# Fitting a minibinder to a helical face of a response regulator

A protein surface with both nonpolar and charged groups poses a double problem: a partner must cover the former without stranding the latter away from water. This site, on a response regulator from Mucilaginibacter, offered methionine, phenylalanine, alanine and leucine across helices and loops, alongside polar and acidic residues.

Target sequence: MTKTMFKKILVVEDDRKTLSSLYTLLMQHGYEVQTLTEAEYIFQEVTAFNPHLILLGALSHGSNGAMICAALKSAPLTSKIPVISVLGSKQSLVKLYENADCSPDDFIMKPINAQVLLNKIEYRFIAN

Starting minibinder, 63 residues: MSRDAAYIFERDGRYYLVDRGRVYEIPAAVARNGSFSPRLLRSYAKFLEDMPDEERYRLRRRR

Modelled complex:
Amino acid sequence: MTKTMFKKILVVEDDRKTLSSLYTLLMQHGYEVQTLTEAEYIFQEVTAFNPHLILLGALSHGSNGAMICAALKSAPLTSKIPVISVLGSKQSLVKLYENADCSPDDFIMKPINAQVLLNKIEYRFIAN
Amino acid sequence: MSRDAAYIFERDGRYYLVDRGRVYEIPAAVARNGSFSPRLLRSYAKFLEDMPDEERYRLRRRR
Repeated sequence: MTKTMFKKILVVEDDRKTLSSLYTLLMQHGYEVQTLTEAEYIFQEVTAFNPHLILLGALSHGSNGAMICAALKSAPLTSKIPVISVLGSKQSLVKLYENADCSPDDFIMKPINAQVLLNKIEYRFIAN
Repeated sequence: MSRDAAYIFERDGRYYLVDRGRVYEIPAAVARNGSFSPRLLRSYAKFLEDMPDEERYRLRRRR
């Protein structure tokens, strides 16, 4: 009996409309998806869900996507999980990459083009 | 005195996360990333606490 493995994607996004749209899009394309609206639960969710890719979206004030990326990339068990950042402005992009040692693997700007996002995700799974 | 909020401090160029009486050395790359909510720091502390000891000693170093 051949086991089917679904690629698992964790989506972190505090805007619930964007989160719902991403969830629906990814589920329709065959991914197993878990979602978070509150970034402070991310480390426990990564441990419990063991995602193959993380979409790291806009975070609440006081949260820092660069910190999260640095923490994930510095830990041996999570350092290989691709991180794609979902950004709302070029200013957010500059802030995210100011600490180049721990930058995400890719980014996408809002408004999100579905096919562009799917291509970026597929690339990370193939280039794996 | 309430000491239940997690926080980061620096000493002699090394960075530490304090959470509820436990102290973890953390990579500089993590510590230098600006504003942190206490709840995010607590989540990170639990992530560090749940690592096997060998992995904790091998955390990637960032400057």

All structures and binding effects described here were computed and should not be taken as experimental findings.

At the start, the binder's first helix laid V30 and N33 near target M67. Its second helix presented L40, Y44 and F47 to a patch including target F43, M67, I68, A71 and A75, and the following loop reached target S74 and L77. Each step applied substitutions to the running best and was compared with it.

## 1. N33L+K46Q

N33L+K46Q was a predicted loss for binding. Binder N33 had rested against target A66 and M67, with a backbone hydrogen bond to target N64, while K46, in the second helix, only grazed target Q44. The variant could not be placed reliably, so its contacts offered no explanation. The starting design remained the running best.

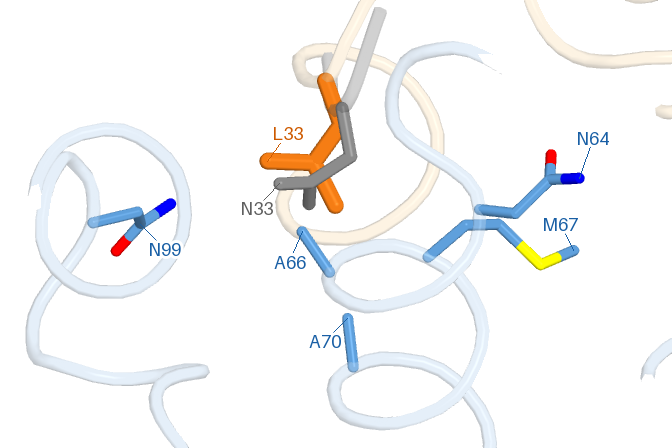
N33L is shown near target N64, A66 and M67, with the old side chain gray, the new one orange and target residues blue. Dashes in these pictures mark polar contacts in a single prediction; some don't hold up in repeat predictions, and the text doesn't count them.

## 2. F47W+L59V

Under F47W+L59V, the predicted affinity moved upward. Binder F47 had lain against target F43, A75 and T78. Tryptophan kept those partners, reached target A71 and L72, and hydrogen-bonded to target T47. In the binder's loop, V59 gave up leucine's contact with target S74. Target N64 also gained packing from binder L40 and lost its hydrogen bond with binder N33.

The indole ring, with its broader face and NH donor, plausibly suited a nonpolar patch bordered by a hydroxyl, although its effect was not isolated. Both substitutions were carried forward.

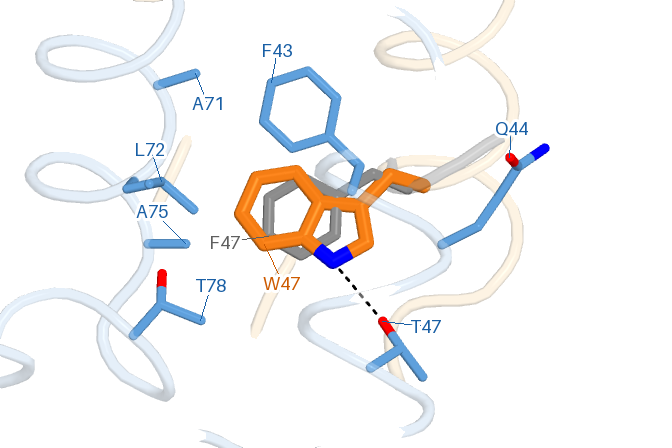
F47W is shown with target F43, T47, A71, L72, A75 and T78.

## 3. A29S+L40F+S43A+D50S

Versus the running best, A29S+L40F+S43A+D50S was predicted to bind worse. Binder F40 kept leucine's contacts with target F43, M67 and I68 but exchanged target N64 for A39. Binder A43 packed against target E40, whose backbone the serine had hydrogen-bonded. Binder position 29 stayed against target D101, and position 50 stayed unengaged.

Elsewhere, binder Y44 left target M67, binder W47 lost its bond to target T47, and binder E55 left target L77. The bulkier F40 may have unseated these neighbors. Nothing was retained.

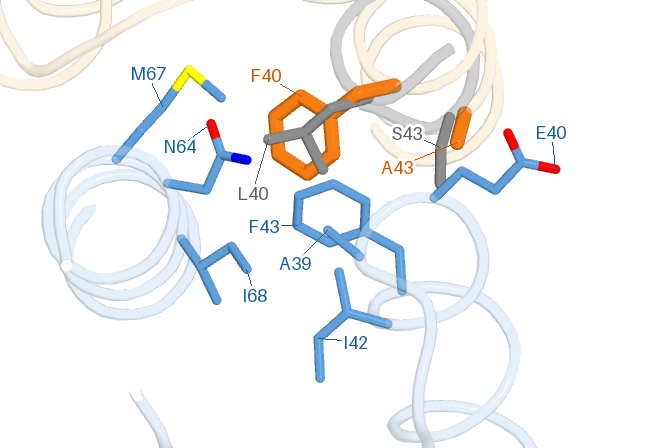
L40F and S43A are shown with target A39, E40, F43, M67 and I68.

## 4. V30A+W47L

V30A+W47L produced a binder predicted to be far looser than the running best. Binder V30 had covered target M67, A70 and A71, while W47 spanned the patch between target F43 and T78. No dependable bound arrangement emerged. Both replacements were smaller, and leucine lacked the indole NH, so lost packing and hydrogen bonding were likely causes. The pair was discarded.

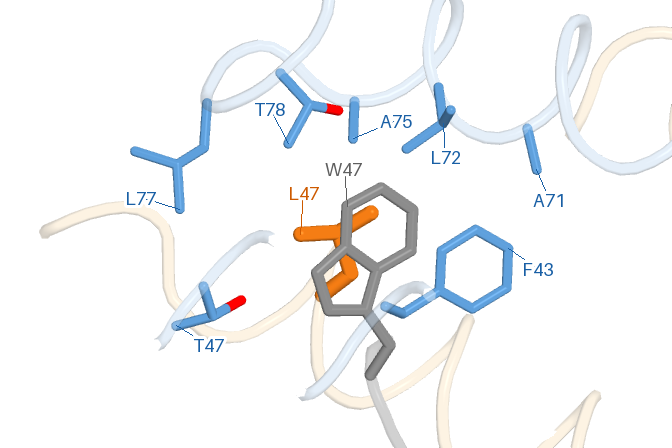
W47L is shown with target F43, T47, A71, L72, A75 and T78.

## 5. Y24F+Y57P

The computed effect of Y24F+Y57P was favorable for binding. Binder position 24, in the third strand, made no lasting target contact with either ring. In the loop, Y57 had also been unengaged, but P57 settled against target S74 and A75. Proline's compact ring and restricted backbone may have held the loop against this surface, though an indirect contribution from F24 remained possible. Both joined the running best.

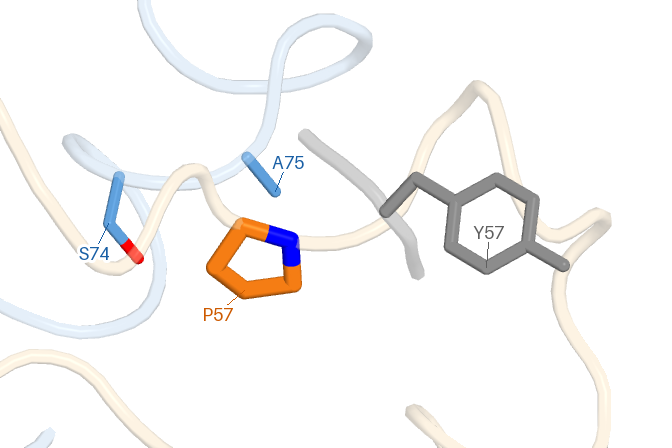
Y57P is shown beside target S74 and A75, with the old binder laid onto the new pose.

## 6. Y44R+E55R

With Y44R+E55R, the modelled binder appeared to bind far less tightly. Binder Y44 had covered target F43, M67 and A71, and E55 had leaned on target L77. The variant had no reliable placement. Arginine at position 44 would bring a strongly hydrated charge into the nonpolar center, a plausible penalty that could not be separated from the loop's charge reversal. Neither was kept.

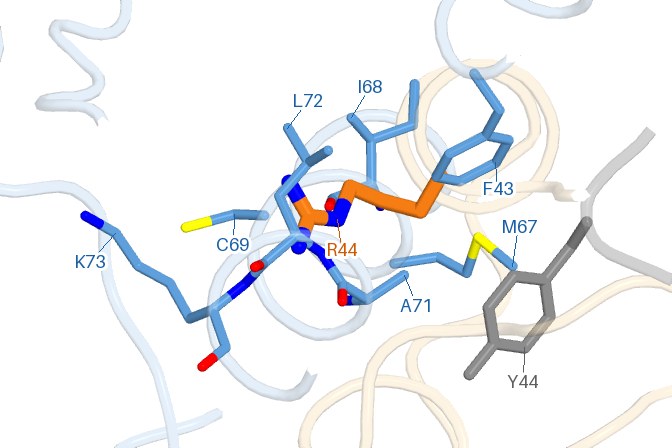
Y44R is shown near target F43, M67 and A71, with the variant laid onto the earlier design's pose.

## 7. A6V+L40F

A6V+L40F was a loss for predicted binding. Binder position 6, in a loop, had no steady partner before or after. Binder L40 had touched target N64, M67 and I68; phenylalanine left N64 and added target A39, E40 and F43. Binder R58 also gained a hydrogen bond between its backbone and that of target S74.

Wider contact thus did not ensure a better fit. L40F was shared with step 3, suggesting that a rigid ring suited this spot less well than leucine. The running best was unchanged.

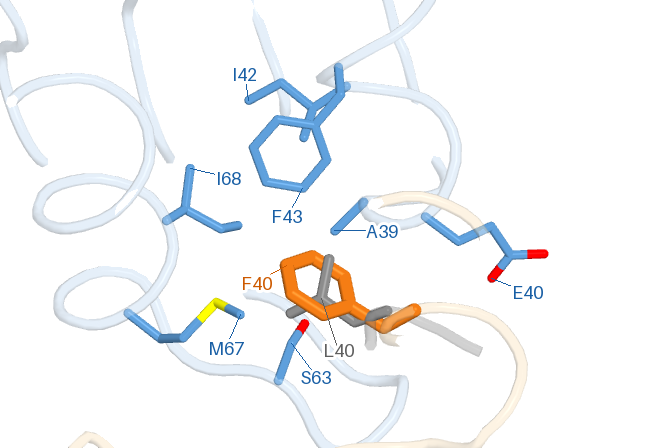
L40F is shown with target A39, E40, F43, M67 and I68.

## 8. V30L+Y44L

Under V30L+Y44L, the computed affinity moved sharply downward. Binder L30 retained valine's partners, target M67, A70 and A71. Binder L44, however, reached only target F43, losing tyrosine's contacts with M67 and A71. Binder N33 also left target M67, while the backbone bond between binder R58 and target S74 appeared again.

Leucine seemed too short to bridge the patch as tyrosine had, although extra bulk at position 30 may also have mattered. Both substitutions were dropped.

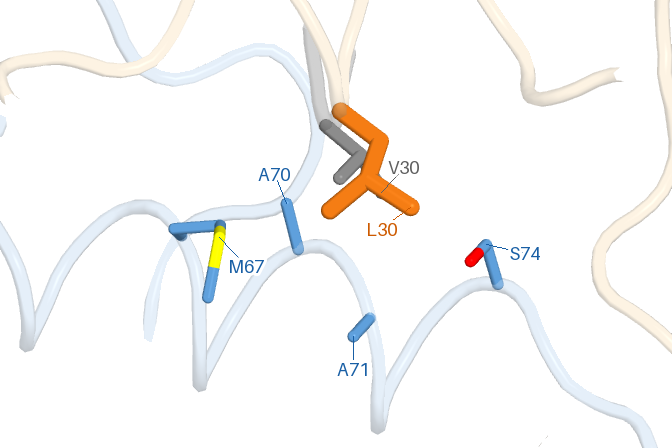
V30L is shown with target M67, A70, A71 and S74.

## 9. A29S+L41F+W47R+P57K

Versus the running best, A29S+L41F+W47R+P57K was predicted to bind far worse. Binder A29 had only brushed target A70, D101 and C102, as binder L41 had brushed target M67. Binder W47 and P57 were more firmly engaged, meeting around target A75. No trustworthy complex was obtained, but replacing those rings with flexible cations probably undermined the packing there. The set was rejected.

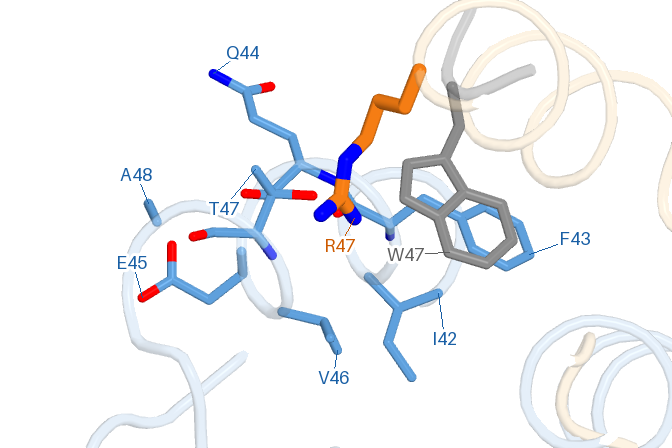
W47R is shown near target F43, Q44 and T47, with the variant laid onto the earlier design's pose.

## 10. W47F+P57Y

W47F+P57Y, which restored starting residues, gave a binder expected to be much looser than the running best. Binder F47 held target F43, A75 and T78 but lost A71, L72 and the hydrogen bond to T47. Binder Y57 released target S74 and A75, and binder E55 left target L77.

A hydrogen bond from binder R39 to target Y41 and packing of binder M51 on target A75 did not compensate. This supported the joint value of W47 and P57, which stayed in the running best.

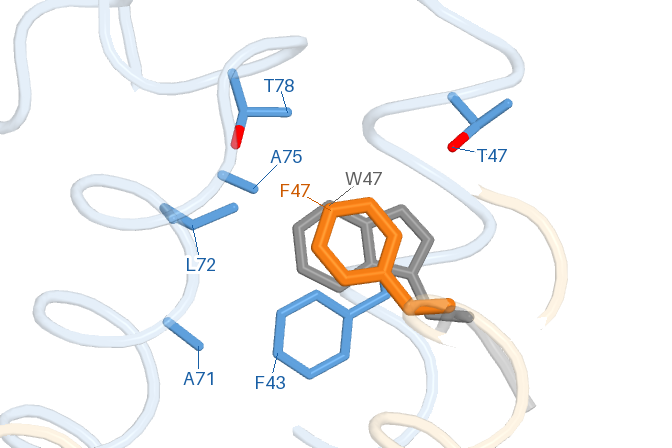
W47F is shown with target F43, T47, A71, L72, A75 and T78.

## 11. W47M+E55R

The predicted effect of W47M+E55R was strongly unfavorable for binding. Methionine, though nonpolar, offered neither tryptophan's broad face nor its donor for target T47, and arginine reversed the binder's charge beside target L77. Either could have contributed, and the new contacts were too uncertain to decide. Neither was carried forward.

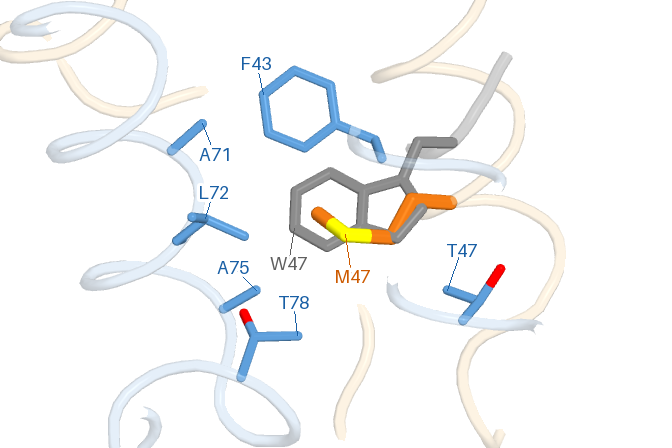
W47M is shown with target F43, T47, A71, L72, A75 and T78.

## 12. A29S+S37D+S43A+K46D

With A29S+S37D+S43A+K46D, the modelled binder appeared to bind more tightly. Between the binder's helices, S37 had only skimmed target N64, whereas D37 hydrogen-bonded to it, consistent with carboxylate being a good acceptor. Binder A43 traded serine's bond to the backbone of target E40 for packing on that residue. Binder S29 remained marginal near target A70 and D101, position 46 stayed unengaged, and binder N33 lost target M67.

All were kept, with no single substitution isolated as the cause. The presence of A29S and S43A here cast further suspicion on L40F in step 3.

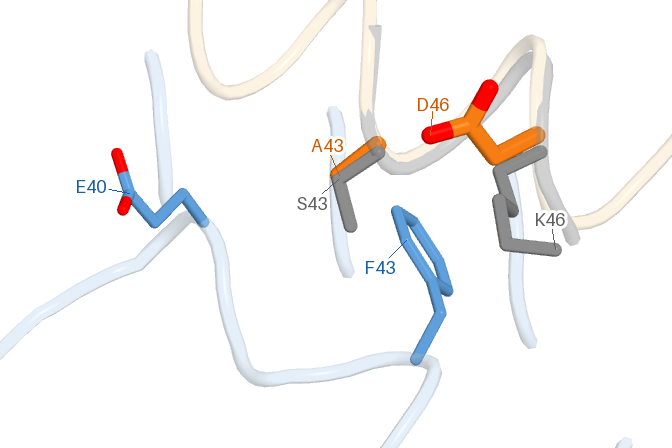
S43A and K46D are shown with target E40 and F43.

## 13. S29Y+E55F

S29Y+E55F was a computed loss for binding. In the binder's first helix, Y29 packed against target S74, D101 and C102, where serine had made only glancing contact. Binder F55 lay on target L77, as glutamate had. These contacts did not explain the loss, though covering the target's aspartate with a ring might have cost it hydration. The running best stood.

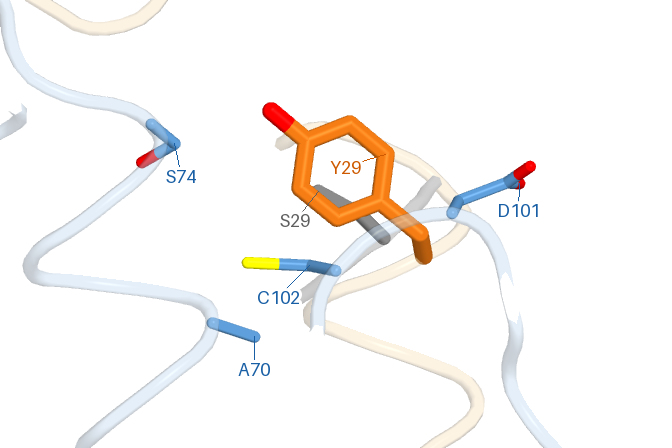
S29Y is shown with target A70, S74, D101 and C102.

## 14. Y44D+E55D

Under Y44D+E55D, the predicted affinity fell steeply. The binder's aromatic bridge across target F43, M67 and A71 became a short carboxylate, and its side chain beside target L77 was shortened. No convincing bound structure resulted. Together with steps 6 and 8, this suggested that neither charge nor a smaller nonpolar group could replace Y44, although each had come with another substitution. The pair was discarded.

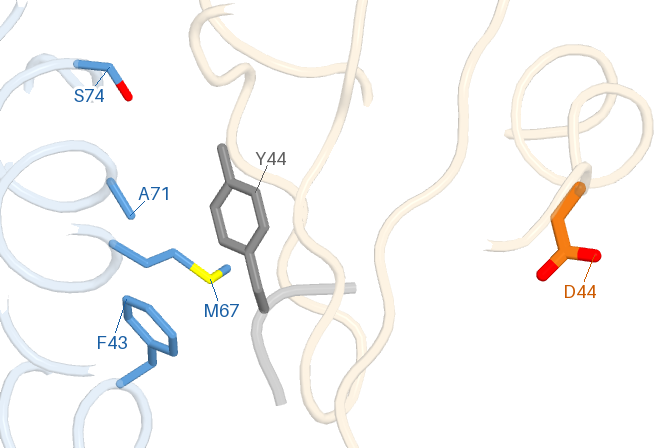
Y44D is shown near target F43, M67 and A71, with the variant laid onto the earlier design's pose.

## 15. V18S+F36K

Versus the running best, V18S+F36K was predicted to bind better. Neither binder position, 18 in the second strand or 36 between the helices, held a steady target contact before or after; F36 had already lost its initial contact with target M67. Direct contacts therefore did not explain the gain, which might have reflected a change in the binder's own conformation. Both were retained.

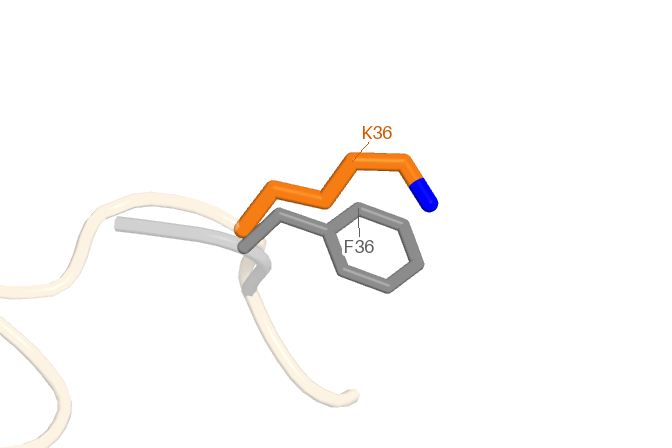
F36K is shown with no target residue close enough to be drawn.

## 16. V30T+N33F+D37E+R39E

V30T+N33F+D37E+R39E yielded a binder predicted to be looser than the running best. Binder T30 kept target M67 and A71 but lost A70, while F33 extended from target A66 to M67 and N99. Binder D37 by now only grazed target N64, and E37 likewise skimmed target H61 and N64. Binder E39 still lay against target E40, now bringing like charges together.

Binder R32 also lost its salt bridge to target D101, binder S35 left target N64, and binder W47 left target A71. Repulsion and poorer packing plausibly both contributed, and the set was rejected.

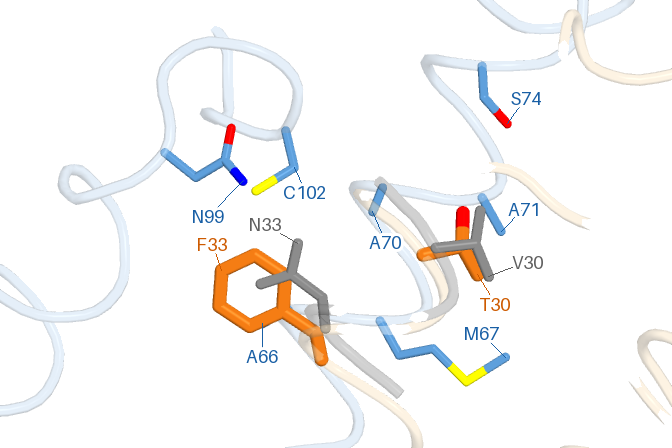
N33F and V30T are shown with target A66, M67, A70, A71 and N99.

## The resulting design

The best design came from step 15 and was predicted to bind far better than the start, with a confidently modelled interface. It carried V18S+Y24F+A29S+F36K+S37D+S43A+K46D+F47W+Y57P+L59V.

Final sequence: MSRDAAYIFERDGRYYLSDRGRVFEIPASVARNGSKDPRLLRAYADWLEDMPDEERPRVRRRR

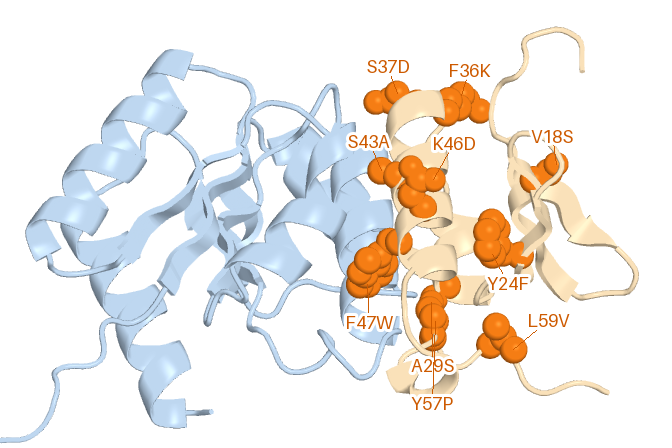
The final complex is shown with the target pale blue, the binder pale orange and side chains that differ from the start as orange spheres.

## What this target asked of a binder

The predictions favored an aromatic center on the binder's second helix: Y44 across target F43, M67 and A71, and W47 reaching target L72, A75 and T78 while hydrogen-bonding to T47. Beside these, they favored moderate aliphatic side chains, binder V30 and L40, around target M67, and a loop proline, P57, against target S74 and A75.

The favored rim was polar. Binder R32 paired with target D101, S35 hydrogen-bonded to target N64, R39 lay against target E40, and E55 bonded to the backbone of target L77. Small residues sufficed at binder positions 29 and 43.

Because substitutions always came in groups, these individual preferences remained inferences. Within that limit, the predictions favored avoiding charged or smaller side chains at binder positions 44 and 47, aromatic bulk at 29 and 40, and an acid at 39 facing target E40.